The target was a LysM domain-containing protein from the Asteraceae, the daisy family, and the sequence used may be just one domain of it.

Target sequence: MTTIEGRTVSLDFTIPVPFCSSVVGVKSGDTCFGIAQKFKMSSEFFDIINPNLNCNKLFIGEWICVDGL

The binder was an antibody Fv, with each chain numbered sequentially rather than by an antibody scheme.

Starting design: VH: QVQLVQSGAEVKKPGASVKVSCKASGYSGRPAAIHWVRQAPGQGLEWMGETVLKVPFSTYNEKFKGKATMTRDTSTSTAYMELSSLRSEDTAVYYCTIGFFGSFDENYWGQGTLVTVSS VL: DIVMTQTPLSLSVTPGQPASISCRSSQSLLYSDGDNFLEWYLQKPGQSPKLLIYKASNRASGVPDRFSGSGSGTGFTLKISRVEAEDVGVYYCFQWYGSDNTFGGGTKLEIK

In silico complex, binder last:
């Protein structure tokens, strides 16, 4: 149980916590969709293993998870 | 060796459902999806969609949304595809193939499952 | 959907002679890293499809060197330098650039 702003917040332990076992660095011209397709993974799975990624603001060298869970 | 074994042939009447299985073995739990590919008699191949083996996520070709439901059982490493509201044009061989994420040269397919829909 | 158009629909080849199969896509399959998201498959009679070529030009493991792929963007070619009887079947190109993956219509290869 975690408290934020004086309120108790419970973590939902039924939701898997993603982890990453392999990363690549963003290169010029990359998009999230393109990287997912390059590695033959669904966009849904890509999003699950990259939960904090902002696909509208990718920067070169940014680490993107390409294998997890 | 990686091996995909599919359930046997099915004969169904229009309006029924069918569930085809695809059991994967020998892949050591590598991150992968099972893809489903259809081939109607005398016709080419059509990609239908995929399901991830480790988590319950499936992606469908728009043509088959609402017709096909793709699931899996992680404990048995088995993917399933259910076809609903069968019509005669659903008569086809249905293949499964495994795609390992980040791998490009691996070639593993199931033997195919014939589904025949007849009055 | 990305439409994949194969030509010819069929060809009949004398053993030992070359064969060439074309595949055109309705959109470029070339990714920014220089890879084309294009594969070639062979389905021999009564068998499941088998991968021949990945990323337009790379032979899959165990594929004889008489098979080669070339092309980029929207135009791709599969060549067999010397056709053998075991090469009989239907050849498919396949793209995985778009969100809905698609096969070409197939090209049947027969021995004359």
């Amino acid at each position: 149980m975690t408290t934020i702003e004086g309120r108790t917040v419970s973590l939902d332990f039924t939701i898997p916590v993603p982890f990453c076992s392999s990363v690549v660095g963003v290169k010029s011209g990359d998009t999230c969709f393109g990287i997912a397709q390059k590695f033959k993974m669904s966009s849904e799975f890509f999003d699950i293993i990259n939960p904090n990624l902002n696909c509208n603001k990718l920067f070169i060298g940014e680490w993107i998870c390409v294998d997890g869970l | 060796q990686v091996q995909l074994v599919q359930s046997g042939a099915e004969v169904k009447k229009p309006g029924a459902s069918v569930k085809v299985s695809c059991k994967a073995s020998g892949y050591s739990g590598r991150p992968a999806a099972i893809h489903w590919v259809r081939q109607a008699p005398g016709q080419g191949l059509e990609w239908m969609g995929e399901t991830v083996l480790k988590v319950p996520f499936s992606t469908y070709n728009e043509k088959f949304k609402g017709k096909a439901t793709m699931t899996r059982d992680t404990s048995t490493s088995t993917a399933y595809m259910e076809l609903s509201s069968l019509r005669s044009e659903d008569t086809a061989v249905y293949y499964c193939t495994i795609g390992f994420f980040g791998s490009f040269d691996e070639n593993y397919w199931g033997q195919g499952t014939l589904v025949t829909v007849s009055s | 959907d990305i439409v994949m158009t194969q030509t010819p629909l069929s060809l009949s080849v004398t053993p030992g002679q070359p064969a060439s199969i074309s595949c055109r896509s309705s959109q470029s399959l070339l990714y920014s890293d220089g890879d084309n998201f294009l594969e070639w498959y062979l389905q021999k009679p009564g068998q499941s499809p088998k991968l021949l070529i990945y990323k337009a030009s790379n032979r899959a493991s165990g594929v004889p060197d008489r098979f080669s792929g070339s092309g980029s963007g929207t135009g791709f070619t599969l060549k067999i330098s010397r056709v053998e009887a075991e090469d009989v079947g239907v050849y498919y190109c396949f793209q995985w650039y778009g969100s809905d993956n698609t096969f070409g219509g197939g090209t049947k290869l027969e021995i004359k």

The site centred on a target helix running from Phe33 to Phe39, the loop holding Lys40 and Met41, and a second helical stretch bearing Glu44, Phe45 and Ile48. At the start, the light chain lay against the first helix and the loop before it, while the heavy chain reached from Lys38 to Ile48. Nothing here rests on binding measurements: every structure and every effect was predicted.

## Trial 1: heavy 101 and light 31

With heavy F101Y and light Y31D made together, binding was predicted to be compromised. Heavy Phe101 had packed on the target's Met41 and Phe45. Light Tyr31 had hydrogen-bonded to Asp30 and the backbone of Thr31 and Ile35, while resting on Gly34 and Lys38. Neither replacement could be placed reliably. A hydroxyl in a greasy patch or an acid near the target's Asp30 might have been responsible, but the pairing left that open.

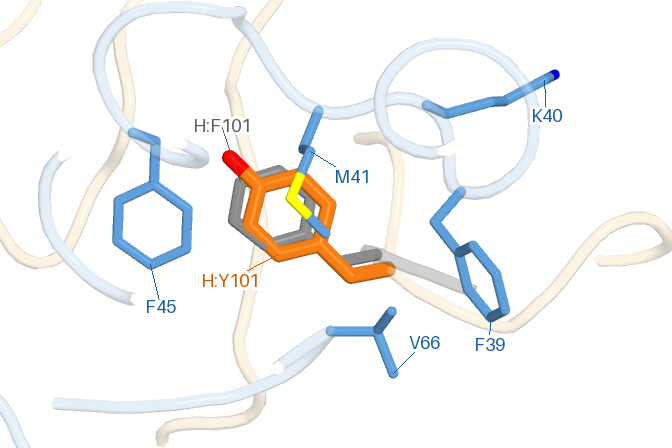
Heavy F101Y laid onto the earlier pose near the target's Met41 and Phe45, with the old side chain gray, the new one orange and target residues blue. Only one of the repeated predictions is pictured each time, with dashes for its possible hydrogen bonds; the text counts only contacts that most of the models share.

## Trial 2: heavy 50

Heavy E50I, compared with the running best, was predicted to reduce affinity. Glu50, in CDR-H2, had only grazed the target's Ser42, and the isoleucine's position was uncertain. So faint a contact did not explain the loss.

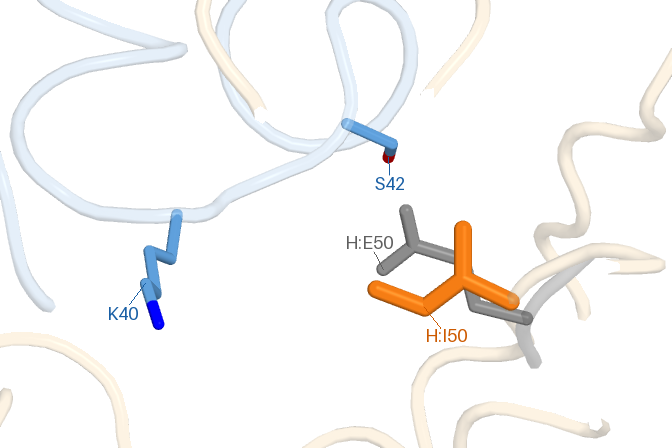
Heavy E50I laid onto the earlier pose, with the target's Lys40 and Ser42.

## Trial 3: light 31

Swapping in light Y31S left a weaker predicted binder. The model gave no dependable placement for the serine in CDR-L1. Serine kept a hydroxyl, but presumably lacked both the reach to bond with the target's Asp30 and the ring to cover Gly34 and Lys38.

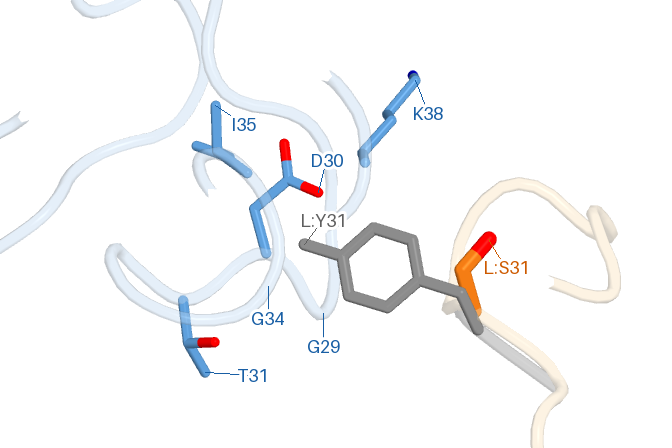
Light Y31S laid onto the earlier pose, with the target's Asp30, Thr31, Gly34, Ile35 and Lys38.

## Trial 4: heavy 104

In the heavy F104L variant, predicted recognition was about equal to that of the running best. Phe104, in CDR-H3, had packed on the target's Lys38, whereas leucine packed on Lys40. Lysine offers a long hydrocarbon stem, and trading one stem for another apparently changed little. Phenylalanine stayed.

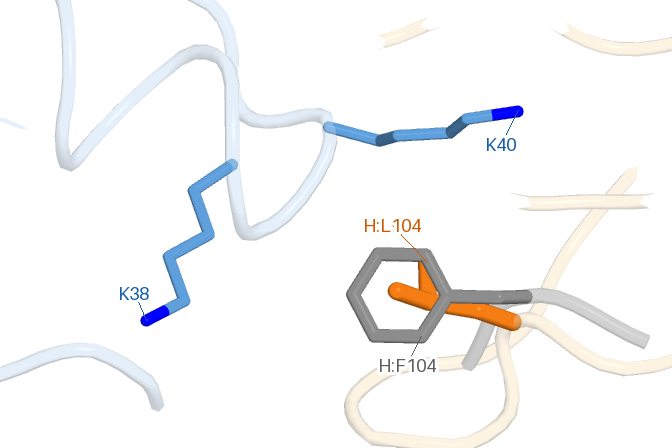
Heavy F104L with the target's Lys38 and Lys40.

## Trial 5: heavy 59

Following heavy T59D, the complex showed essentially unchanged computed binding. Thr59, in CDR-H2, had hydrogen-bonded to the target's Glu44. One might have expected two neighbouring acids to repel, but the aspartate could not be located with confidence, so the tie went unexplained. Threonine was kept.

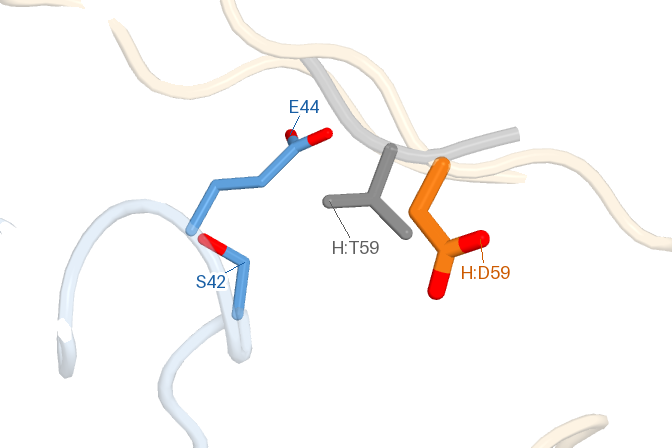
Heavy T59D with the target's Ser42 and Glu44.

## Trial 6: light 98

With light G98K, binding was predicted to suffer. Gly98, in CDR-L3, had used its backbone to hydrogen-bond to the target's Gln37, and no trustworthy pose emerged for lysine. Its length may have been awkward there, or its charge unwelcome on a target face already carrying Lys38 and Lys40.

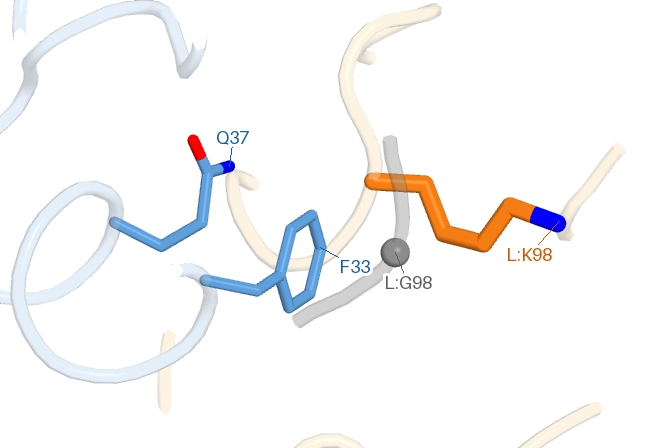
Light G98K with the target's Phe33 and Gln37.

## Trial 7: heavy 101 and light 99

Heavy F101I with light S99E, compared with the running best, was predicted to enhance affinity. Heavy Ile101 packed on the target's Met41 and Phe45, just as phenylalanine had, and light Glu99 took over serine's contact with Phe33. Nearby, heavy Phe104 gained packing on Lys40.

Isoleucine may have fitted the hydrophobic patch more comfortably, or glutamate may have offered Phe33 more surface. Neither swap was tested alone, so neither could claim the gain. Both entered the running best.

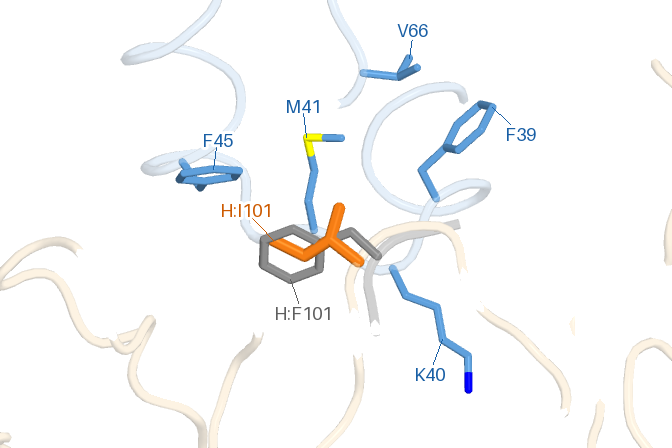
Heavy F101I with the target's Phe39, Lys40, Met41, Phe45 and Val66.

## Trial 8: light 31 and 99

Swapping in light Y31D and light E99I together left a far weaker predicted binder. Tyr31 had supplied its hydrogen bonds and packing around the target's Asp30 and first helix, and Glu99 had lain on Phe33. Where their replacements sat was unresolved. Losing tyrosine was a plausible cause, given the serine result, but the isoleucine's share could not be separated out.

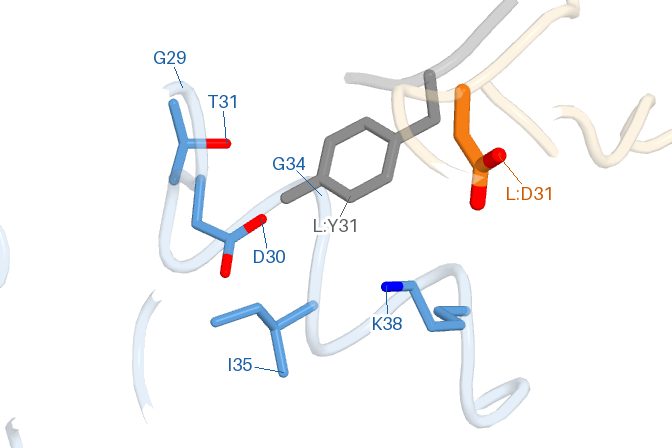
Light Y31D with the target's Asp30, Thr31, Gly34, Ile35 and Lys38.

## Trial 9: heavy 52

In the heavy V52I variant, modelled recognition was poorer than in the running best. Both valine and isoleucine packed on the target's Phe45 from CDR-H2, so the contacts gave no clear reason. Perhaps the space was already filled and the extra carbon crowded it.

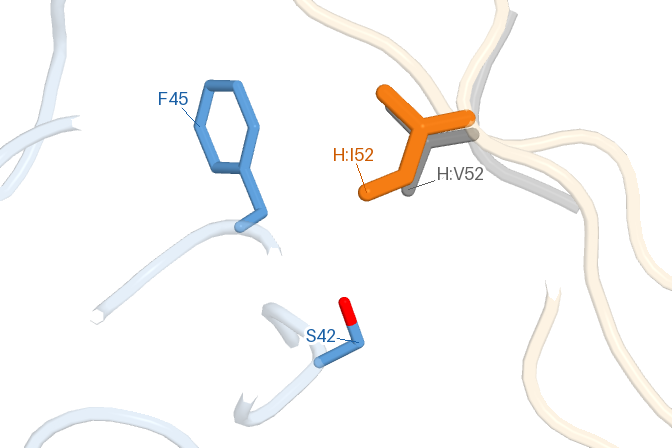
Heavy V52I with the target's Ser42 and Phe45.

## Trial 10: light 98

Following light G98A, the complex showed about the same predicted binding. Alanine retained the backbone hydrogen bond to the target's Gln37. That bond needed no particular side chain, and a methyl group seemed to fit without adding anything. Glycine remained.

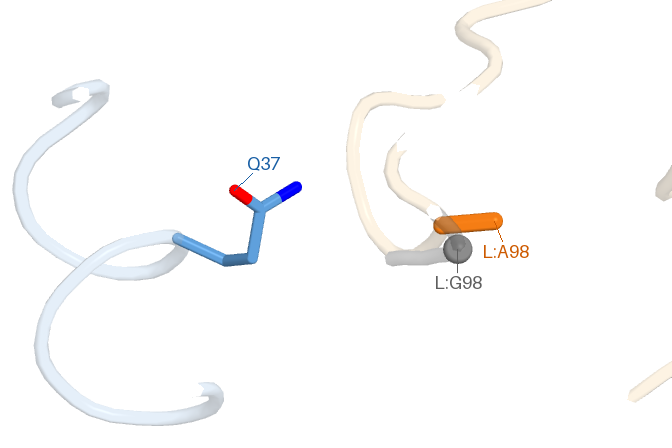
Light G98A with the target's Gln37.

## Trial 11: heavy 59

With heavy T59V, binding was expected to be compromised. Valine has nearly the shape of threonine, but carries a methyl in place of the hydroxyl. The hydrogen bond to the target's Glu44 disappeared, leaving only glancing contact with Ser42 and Glu44. Together with the uncertain aspartate tie, this suggested a preference for a polar side chain.

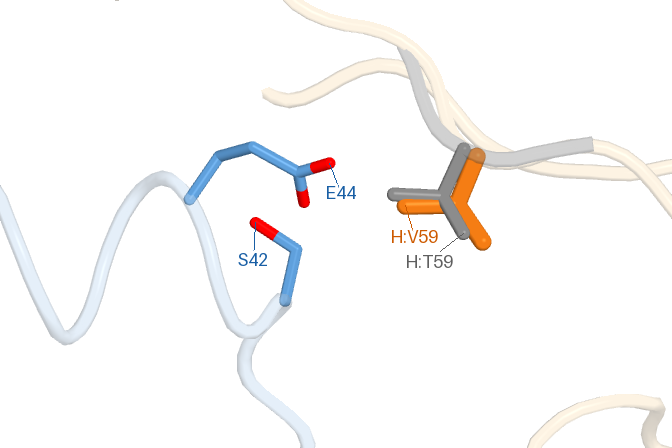
Heavy T59V with the target's Ser42 and Glu44.

## Trial 12: light 31

Light Y31L, compared with the running best, was predicted to lower affinity. Leucine, for which no firm pose was found, offered hydrophobic bulk but could not reproduce tyrosine's side-chain hydrogen bonding near the target's Asp30. Since serine had also fallen short, the position seemed to need a ring and a hydroxyl together.

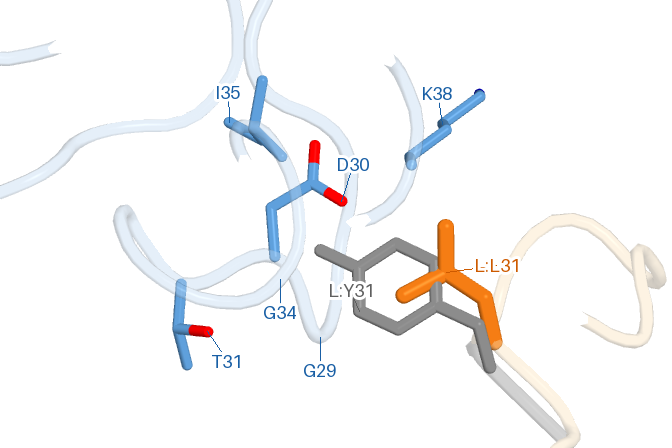
Light Y31L laid onto the earlier pose, with the target's Asp30, Thr31, Gly34, Ile35 and Lys38.

## Trial 13: heavy 99

Swapping in heavy G99V left a stronger predicted binder. This CDR-H3 glycine had made no lasting contact with the target, whereas valine packed on Lys40. It probably filled a gap beside the lysine's stem, and may also have stiffened the loop. Val99 was carried forward.

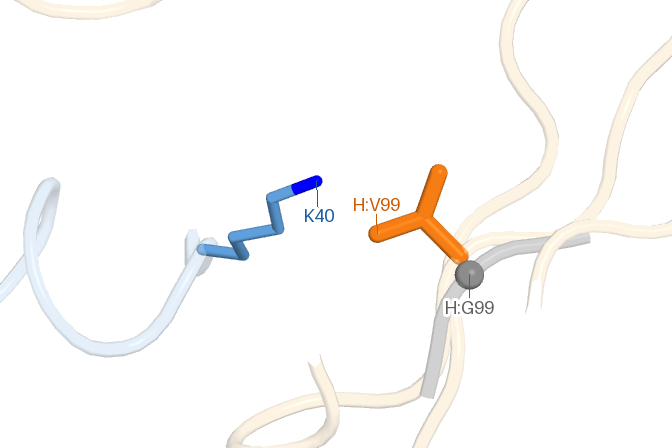
Heavy G99V with the target's Lys40.

## Trial 14: light 98

In the light G98D variant, computed recognition roughly matched that of the running best. The backbone bond to the target's Gln37 survived. Elsewhere, light Tyr31 gained packing on Asp30, while heavy Val55 lost its contact with Ile48. Short side chains, neutral or acidic, thus appeared tolerable at light 98, unlike the long, basic lysine. Glycine again stayed.

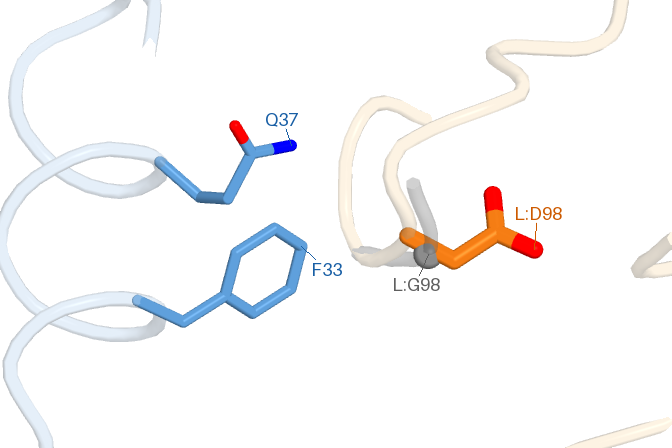
Light G98D with the target's Phe33 and Gln37.

## Trial 15: heavy 104

Following heavy F104Y, the complex showed improved predicted binding. Phenylalanine had by then been packing on the target's Lys38 and Lys40. Tyrosine kept the Lys40 packing and hydrogen-bonded to the Lys38 backbone, while light Ser32 regained a bond to the backbone of Gly29.

Carbonyls near the end of a helix often lack partners, which may explain why a hydroxyl helped where leucine's packing alone had not. Tyr104 joined the running best.

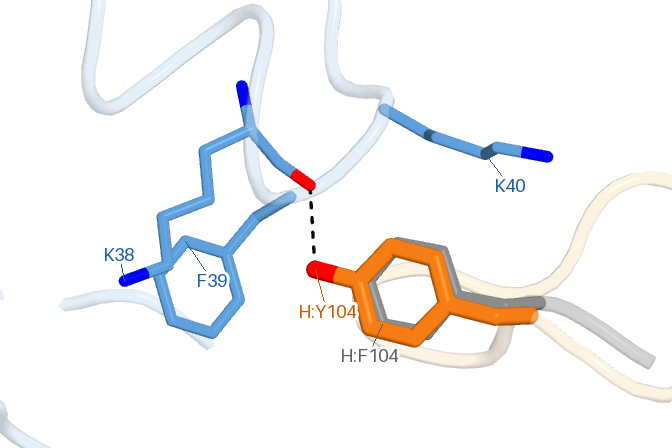
Heavy F104Y with the target's Lys38, Phe39 and Lys40.

## Trial 16: heavy 31

With heavy P31N, binding was predicted to improve. Proline, in CDR-H1, had merely brushed the target's Asp67. Asparagine hydrogen-bonded to Asp67 and the backbone of Gly68, and packed on Phe45. Heavy Ile101 also gained contact with Asp67. An amide can donate hydrogen bonds as proline cannot, which likely suited this polar strand. The swap was kept.

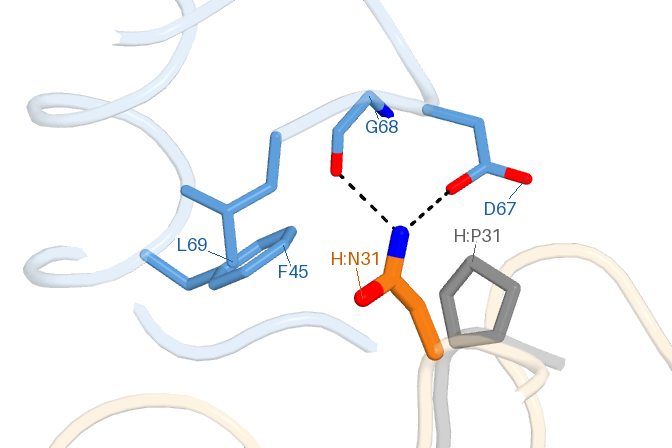
Heavy P31N with the target's Phe45, Asp67, Gly68 and Leu69.

## The overall best

The best design carried heavy P31N, G99V, F101I and F104Y, along with light S99E. Its predicted binding was far better than that of the starting design, and its interface was modelled with confidence.

Final design: VH: QVQLVQSGAEVKKPGASVKVSCKASGYSGRNAAIHWVRQAPGQGLEWMGETVLKVPFSTYNEKFKGKATMTRDTSTSTAYMELSSLRSEDTAVYYCTIVFIGSYDENYWGQGTLVTVSS VL: DIVMTQTPLSLSVTPGQPASISCRSSQSLLYSDGDNFLEWYLQKPGQSPKLLIYKASNRASGVPDRFSGSGSGTGFTLKISRVEAEDVGVYYCFQWYGEDNTFGGGTKLEIK

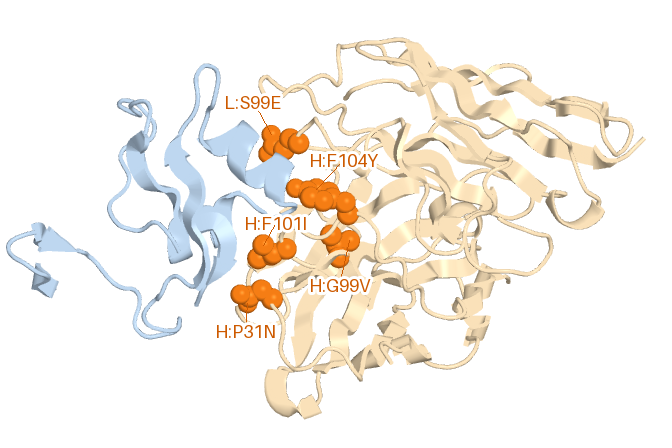
The whole final complex, with the target pale blue, the binder pale orange and the side chains that differ from the start as orange spheres.

## What this target wanted

Around the target's first helix, the predictions favored tyrosine at light 31, providing both packing and hydrogen bonds. Light Phe37 and Trp96 covered Gln37 and Lys38, while light Asp33 and Glu39 formed salt bridges with Lys38 and Lys40, although none of those binder residues was varied. The target's Lys40 also welcomed hydrophobic contact, from valine at heavy 99 and from tyrosine at heavy 104, which reached the Lys38 backbone too.

On the target's Met41, Phe45 and Ile48, the models favored closely fitting hydrophobic side chains: valine at heavy 52 and isoleucine at heavy 101, beside the untested heavy Val55 and Phe57. Support for Ile101 came only jointly with light Glu99 on Phe33. At the polar margins, they favored hydrogen-bond donors, with heavy Thr59 facing Glu44 and heavy Asn31 facing Asp67 and Gly68. Light 98 bound through its backbone and accepted glycine, alanine or aspartate.

The predictions argued against replacing light Tyr31, putting lysine at light 98, enlarging heavy Val52 to isoleucine, or exchanging the polar residues at heavy 50 and 59 for greasy ones.